Researcher: The binder covers a surface of 4a-hydroxytetrahydrobiopterin dehydratase where a helix lies beside an exposed strand.

The target sequence is MQWNELNNTITKTFEFNSYLDGIDFVNEVANLAEQENHHPDIEIVYCKVTISLTTHDVGGLTDKDYKLAKLIDDLNI

The starting minibinder, 74 residues long, is GRYYPKNVEVTEEPDGLYLVLVDKKGKPTIEFDKREGRLVLTPYPEPTSEQFMQMIAIATQIGKDFDAYLKSLQ

Predicted complex (target, then binder):
């Protein structure tokens, strides 16, 4: 339910009722990533989508990571 | 079917169970393992909008095809 902070990265797994619902979520996250010009790593396994955020050019977490995480949490899933 | 643009390097296992798409530097950007339905997207640190959305479109098509495959097994 909350983002887990480890190794200068925040990560959260979202669960869905179907594989395609997970794909739809990924596309919504992609639209947010473009809006914010900040792009996460994404993993889809079965009906679970894991989003990982970090700011590569500083080698750690910044406000962009936390802002995008909050926007992703606010998606209607 | 074909899920990826011609200008992307693709590596497949002989049995077709694993796919890796790489950037021009050989860094994986999309990985797909058919056995687990595991799809991993690792964008460039600072991608252009075109690069990122192309990666999303490829991953979406792989996922849709995999979902159709799963439904065919029921």
């Amino acid at each position: 339910m909350q983002w887990n902070e480890l190794n200068n990265t925040i990560t959260k797994t979202f669960e869905f009722n179907s594989y395609l619902d997970g794909i739809d979520f990924v596309n919504e996250v992609a639209n947010l990533a473009e809006q914010e010009n900040h792009h996460p790593d994404i993993e889809i396994v079965y009906c679970k989508v894991t989003i990982s955020l970090t700011t590569h050019d500083v080698g750690g977490l910044t406000d962009k990571d936390y802002k995008l995480a909050k926007l992703i949490d606010d998606l209607n899933i | 079917g074909r899920y990826y643009p011609k200008n992307v390097e693709v590596t497949e296992e002989p049995d077709g169970l694993y796919l890796v798409l790489v950037d021009k530097k050989g860094k994986p950007t999309i990985e797909f393992d058919k056995r687990e339905g595991r799809l991993v997207l690792t964008p460039y640190p600072e991608p252009t909008s075109e690069q990122f959305m192309q990666m999303i479109a490829i991953a979406t098509q792989i996922g849709k095809d995999f979902d159709a495959y799963l439904k065919s097994l029921q």

How do they meet?

Modeller: Every structure and binding outcome here comes from computation, not measurement. The binder's fourth strand pairs with the target strand, making backbone hydrogen bonds from Leu39 and Leu41 to target Ile44 and Ile42. The binder's helix lies along the target helix, between target Tyr19 and Glu34. Each mutant is compared with the reference, the best design so far.

Researcher: What happens with Leu41 to Thr and Pro47 to Ala in the binder?

Modeller: That mutant ranks far lower. Thr41 keeps the strand pairing and adds a hydrogen bond to the backbone of target Ile42. However, loop residue 47 lets go of target His39, and binder Leu39 stops resting against target Ile44. The lost packing may outweigh the new bond, though either swap could be responsible.

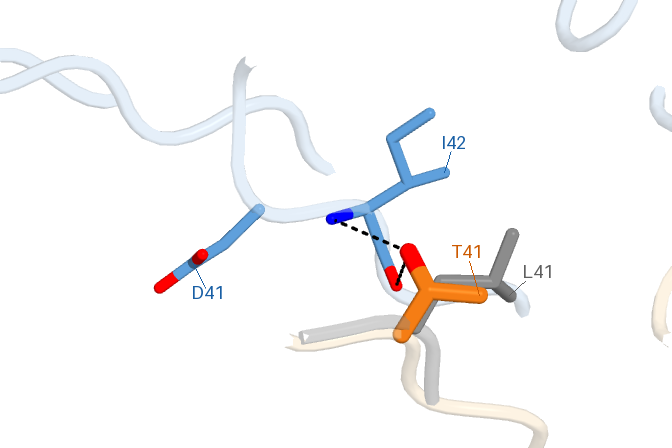
Leu41 to Thr beside target Asp41 and Ile42, with the old side chain gray, the new one orange and target residues blue. Dashes in these pictures mark polar contacts in a single prediction; the text goes by what most predictions agree on, which may be fewer bonds.

Researcher: And Arg38 to Lys with Asp67 to Phe?

Modeller: The ranking is about level, so the reference stays. On the strand, Lys38 keeps arginine's positive charge, its salt bridge to target Glu43 and its contact with target Val45. On the helix, Phe67 still meets target Leu20 and also reaches Tyr19, with no evident benefit.

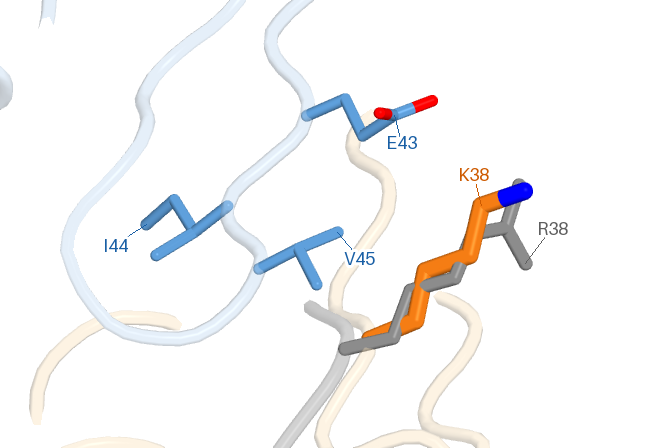
Arg38 to Lys, with target Glu43, Ile44 and Val45.

Researcher: What if Arg38 to Lys comes with Phe52 to Leu?

Modeller: It ranks far lower, and the binder cannot be placed reliably on the target. In the reference, the ring of helix residue Phe52 sits among target Ala30, Ala33, Glu34 and His39. Since Lys38 appears tolerated in the previous mutant, the likely cause is leucine, which is smaller and lacks a flat face to cover that patch.

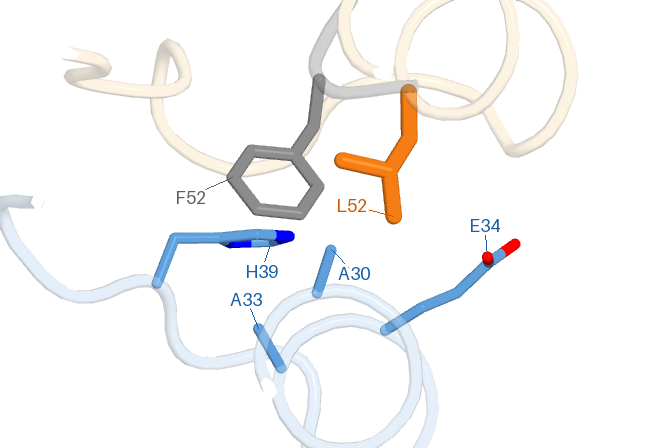
Phe52 to Leu among target Ala30, Ala33, Glu34 and His39.

Researcher: How about Leu41 to Arg and Pro47 to Tyr?

Modeller: This pair also ranks much lower. Arg41 forms a salt bridge with target Asp41 but loses the backbone bond to Ile42. Tyr47 has no lasting hold on target His39, binder Pro43 leaves target His39 and Pro40, and binder Arg38 loses its packing against target Glu43. New contacts appear with target Tyr46, Pro40 and Val26, suggesting that the binder shifts at the expense of its strand pairing.

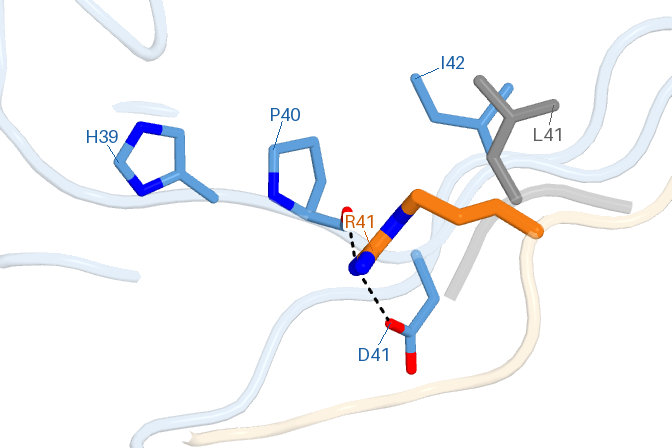
Leu41 to Arg near target His39, Pro40, Asp41 and Ile42.

Researcher: What do Asp67 to Pro and Lys71 to Ile do?

Modeller: They rank lower. Both lie late in the binder's helix, where Asp67 rests against target Leu20 and Lys71 grazes it. Neither replacement keeps a stable contact, and binder Phe66 loses target Tyr19. Proline cannot donate a backbone hydrogen bond, so it plausibly disturbs this end of the helix.

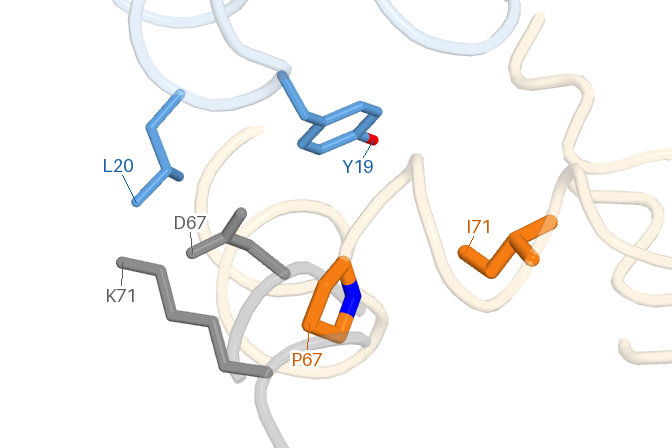
Asp67 to Pro and Lys71 to Ile, with target Tyr19 and Leu20.

Researcher: And on the strand, Leu39 to Lys with Val40 to Thr?

Modeller: Far lower, with no dependable prediction of how the binder sits. Leu39 normally meets target Ile44 through both backbone and side chain, while Val40 lies against target Glu43. Both swaps add polarity, and a charge beside the nonpolar Ile44 seems the greater problem, although the two are not separated.

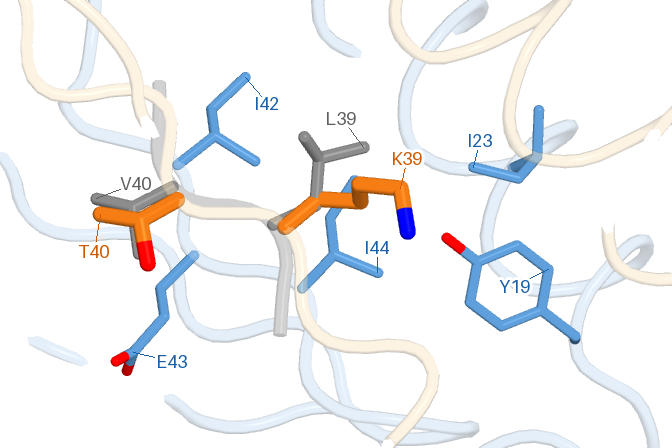
Leu39 to Lys and Val40 to Thr, with target Tyr19, Ile23 and Ile42 through Ile44.

Researcher: Where do Thr60 to Phe and Gly63 to Tyr land?

Modeller: Lower than the reference. Thr60, midway along the helix, touches target Ile23 and hydrogen-bonds to Asn27. Phe60 touches both and target Val26, but cannot make that bond. Tyr63 presses against target Tyr19 and Ile23, which glycine only skims. Meanwhile binder Met53, Phe66 and Asp67 lose target Glu34, Tyr19 and Leu20 respectively, as though the large rings prop the helices apart.

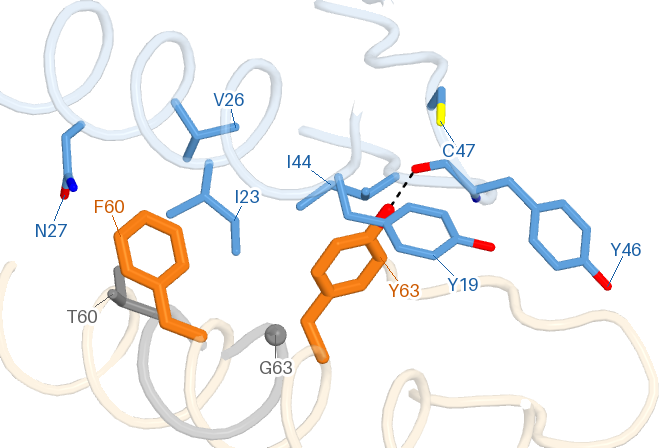
Thr60 to Phe and Gly63 to Tyr, with target residues including Tyr19, Ile23, Val26 and Asn27.

Researcher: What about Leu17 to Asn and Pro28 to Phe?

Modeller: This mutant ranks higher and becomes the reference. Position 17 is in a loop and position 28 in the third strand, and neither has a persistent target contact before or after. Elsewhere, binder Leu41 gains packing against target Ile42, while binder Val40 eases away from target Glu43. The effect may pass through the binder's own fold, but the contacts do not establish why.

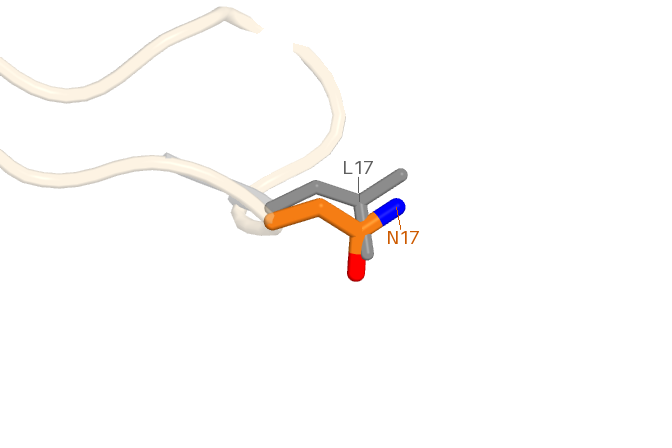
Leu17 to Asn, with no target residue near enough to draw.

Researcher: From there, what do Val40 to Ile and Pro47 to Val give?

Modeller: A higher rank again, so both swaps join Asn17 and Phe28 in the reference. Ile40, like valine, only brushes target Ile42 and Glu43. Val47 settles against target His39, which proline only grazes in the preceding reference. That closer fit may help, but neither swap can take the credit alone.

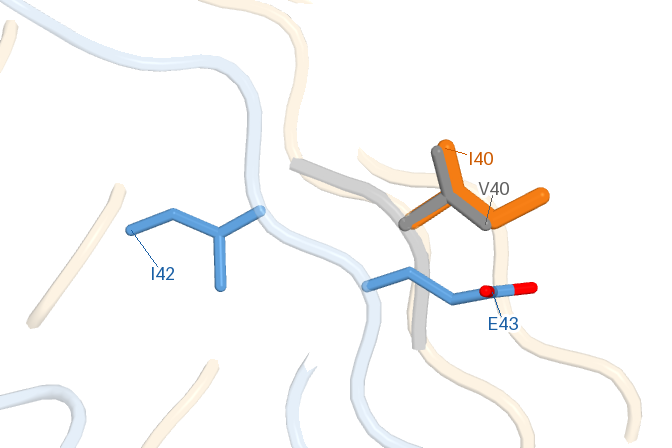
Val40 to Ile beside target Ile42 and Glu43.

Researcher: And Phe28 to Pro with Val47 to Pro?

Modeller: Restoring both prolines ranks far lower. Position 28 still has no stable target contact, and Pro47 meets target His39 as valine does. Target His56 trades binder Pro45 for Tyr44. These small changes do not explain so large a drop. At least one of Phe28 and Val47 seems to matter, perhaps because proline restricts the backbone.

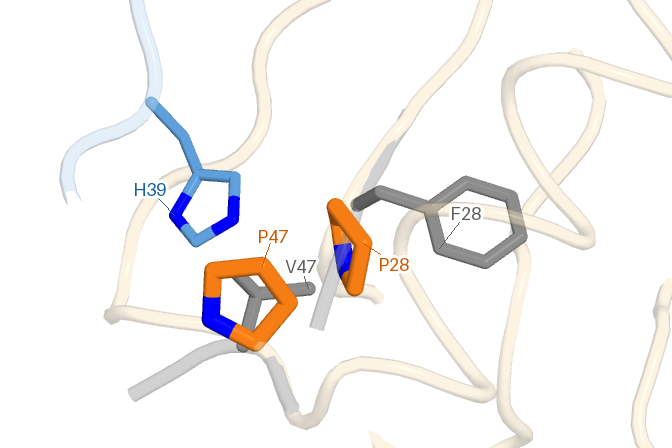
Val47 to Pro and Phe28 to Pro, with target His39.

Researcher: How do Glu36 to Lys and Phe52 to Asn fare?

Modeller: They rank much lower. Loop residue 36 is peripheral, skimming target Val45 and Tyr46 before and only Val45 after. Asn52 hydrogen-bonds to target Glu34 and still touches His39, but gives up Ala30 and Ala33. Binder Met53 also loses target Ala30. A small polar side chain probably cannot replace the ring's cover over those alanines.

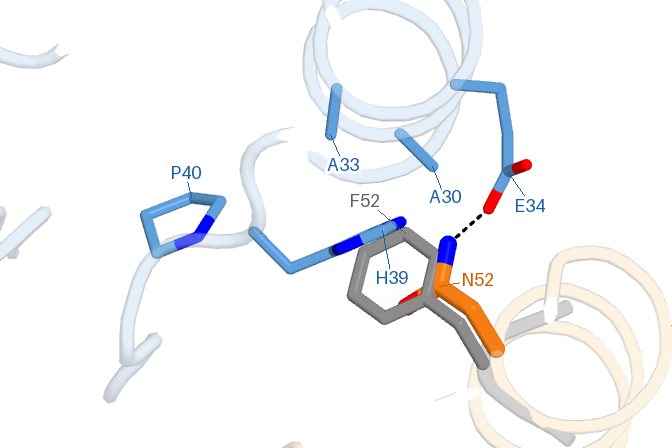
Phe52 to Asn, with target Ala30, Ala33, Glu34, His39 and Pro40.

Researcher: What of Leu39 to Gln and Ser49 to Gln?

Modeller: The mutant ranks lower. Gln39 retains both the backbone bond and the packing with target Ile44. Early in the helix, Ser49 hydrogen-bonds to target Glu34, while Gln49 bonds to that residue's backbone and lies against it. The contacts show no clear cause, though a polar amide may suit Ile44 less well than leucine does.

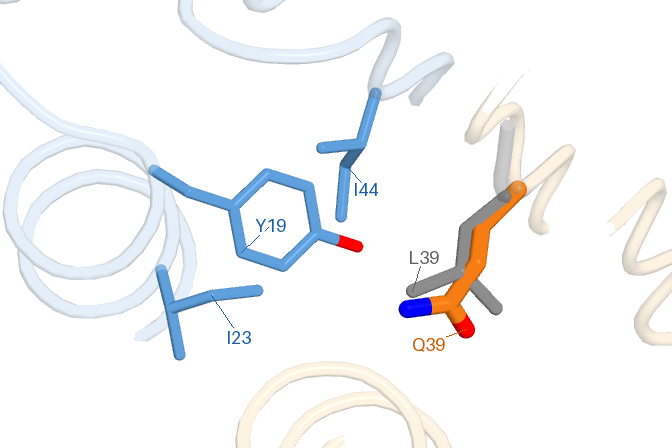
Leu39 to Gln near target Tyr19, Ile23 and Ile44.

Researcher: And Ile40 to Met with Phe52 to Gln?

Modeller: That ranks lower too. Met40 gains packing against target Asp41 and Glu43. Gln52 touches target Ala30, Glu34 and His39, hydrogen-bonding to Glu34 and the Ala30 backbone, but misses Ala33. Binder Gly37 loses its hydrogen bond to target Tyr19, and binder Met53 loses target Ala30. Again, polar bonds seem a poor substitute for the ring.

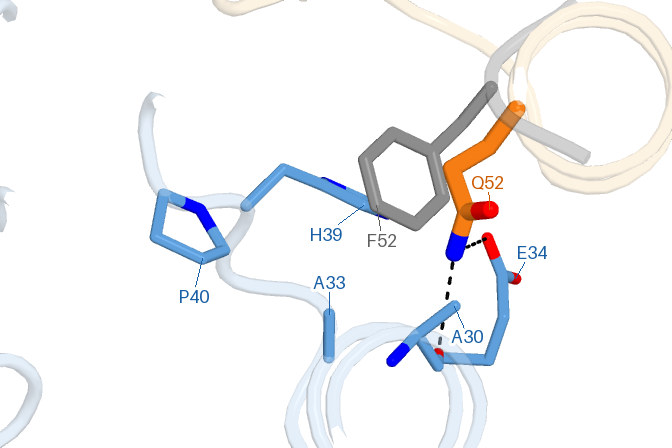
Phe52 to Gln, with target Ala30, Ala33, Glu34, His39 and Pro40.

Researcher: What happens with Leu41 to Phe and Asp67 to Phe?

Modeller: The rank is far lower, and the binder's placement becomes uncertain. In the reference, Leu41 pairs with and nestles against target Ile42, and Asp67 meets target Leu20. Phe67 appears tolerated in an earlier mutant, so suspicion falls on Phe41, whose rigid ring may be too bulky here.

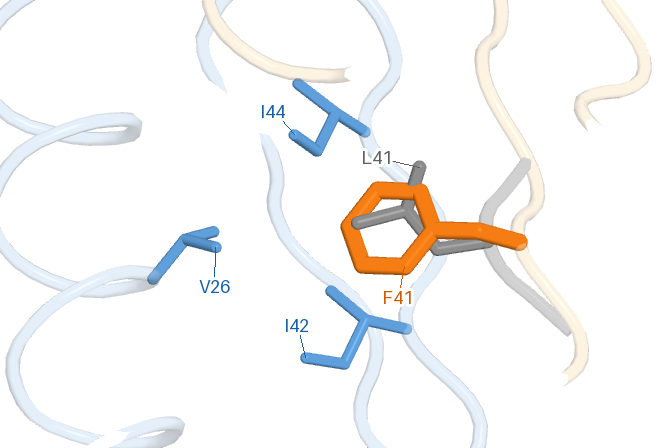
Leu41 to Phe among target Val26, Ile42 and Ile44.

Researcher: How about Glu36 to Val and Leu41 to Met?

Modeller: They rank about the same as the reference and are not carried forward. Val36, like glutamate, only grazes target Val45 and Tyr46. Met41 keeps leucine's backbone bond and packing with target Ile42, and also reaches Val26 and Ile44. A flexible nonpolar chain apparently fits, though the added contacts bring no clear gain.

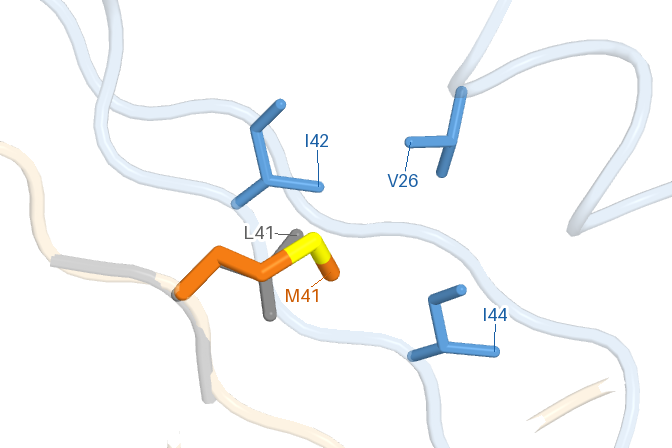
Leu41 to Met among target Val26, Ile42 and Ile44.

Researcher: And Pro45 to Val with Ile56 to Val?

Modeller: This one ranks lower. Loop residue 45 still meets target His56, and helix residue 56 still meets target Ala30, so the contacts leave the result unexplained. The loop may be looser without proline, or the shorter Val56 may fill its space less fully.

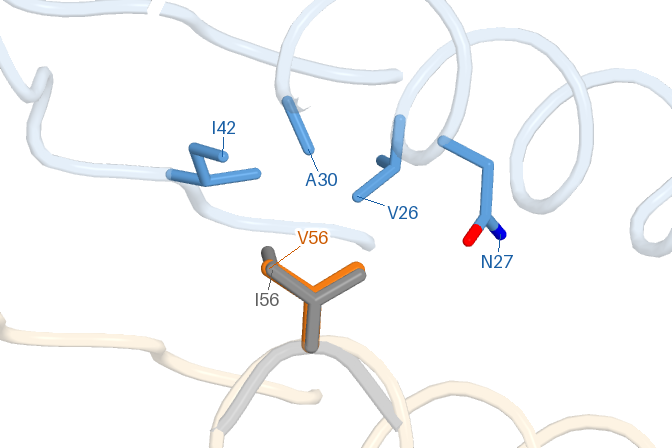
Ile56 to Val, with target Val26, Asn27, Ala30 and Ile42.

Researcher: Which design is best overall?

Modeller: The one carrying Leu17 to Asn, Pro28 to Phe, Val40 to Ile and Pro47 to Val. It ranks far higher than the start, and its interface is predicted with confidence.

Its sequence is GRYYPKNVEVTEEPDGNYLVLVDKKGKFTIEFDKREGRLILTPYPEVTSEQFMQMIAIATQIGKDFDAYLKSLQ

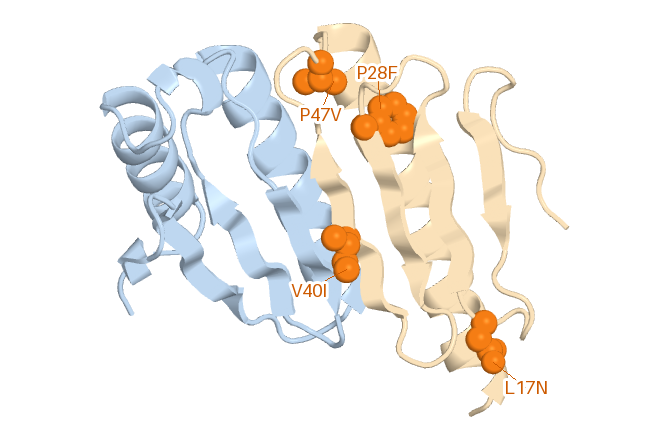
The final complex, with the target pale blue, the binder pale orange and side chains that differ from the start as orange spheres.

Researcher: So what does this target want from a binder?

Modeller: The predictions favor a strand paired with target Ile42 and Ile44, carrying leucine at binder position 39 and leucine or methionine at 41, with arginine or lysine at 38 facing target Glu43. On the binder's helix, they favor Phe52 over target Ala30, Ala33 and His39, supported by Met53 and Ile56. The small polar Ser49 and Thr60 bond to target Glu34 and Asn27, while Phe66 and Asp67 cover target Tyr19 and Leu20. The binder pairs Asn17 with Phe28, and Ile40 with Val47, are favored too, despite little direct contact.

Because the swaps come in pairs, single-position preferences are inferences. With that caution, the predictions argue against polar side chains at 39, 41 or 52, leucine at 52, a ring at 41, large rings at 60 and 63 together, and proline at 67 or at both 28 and 47.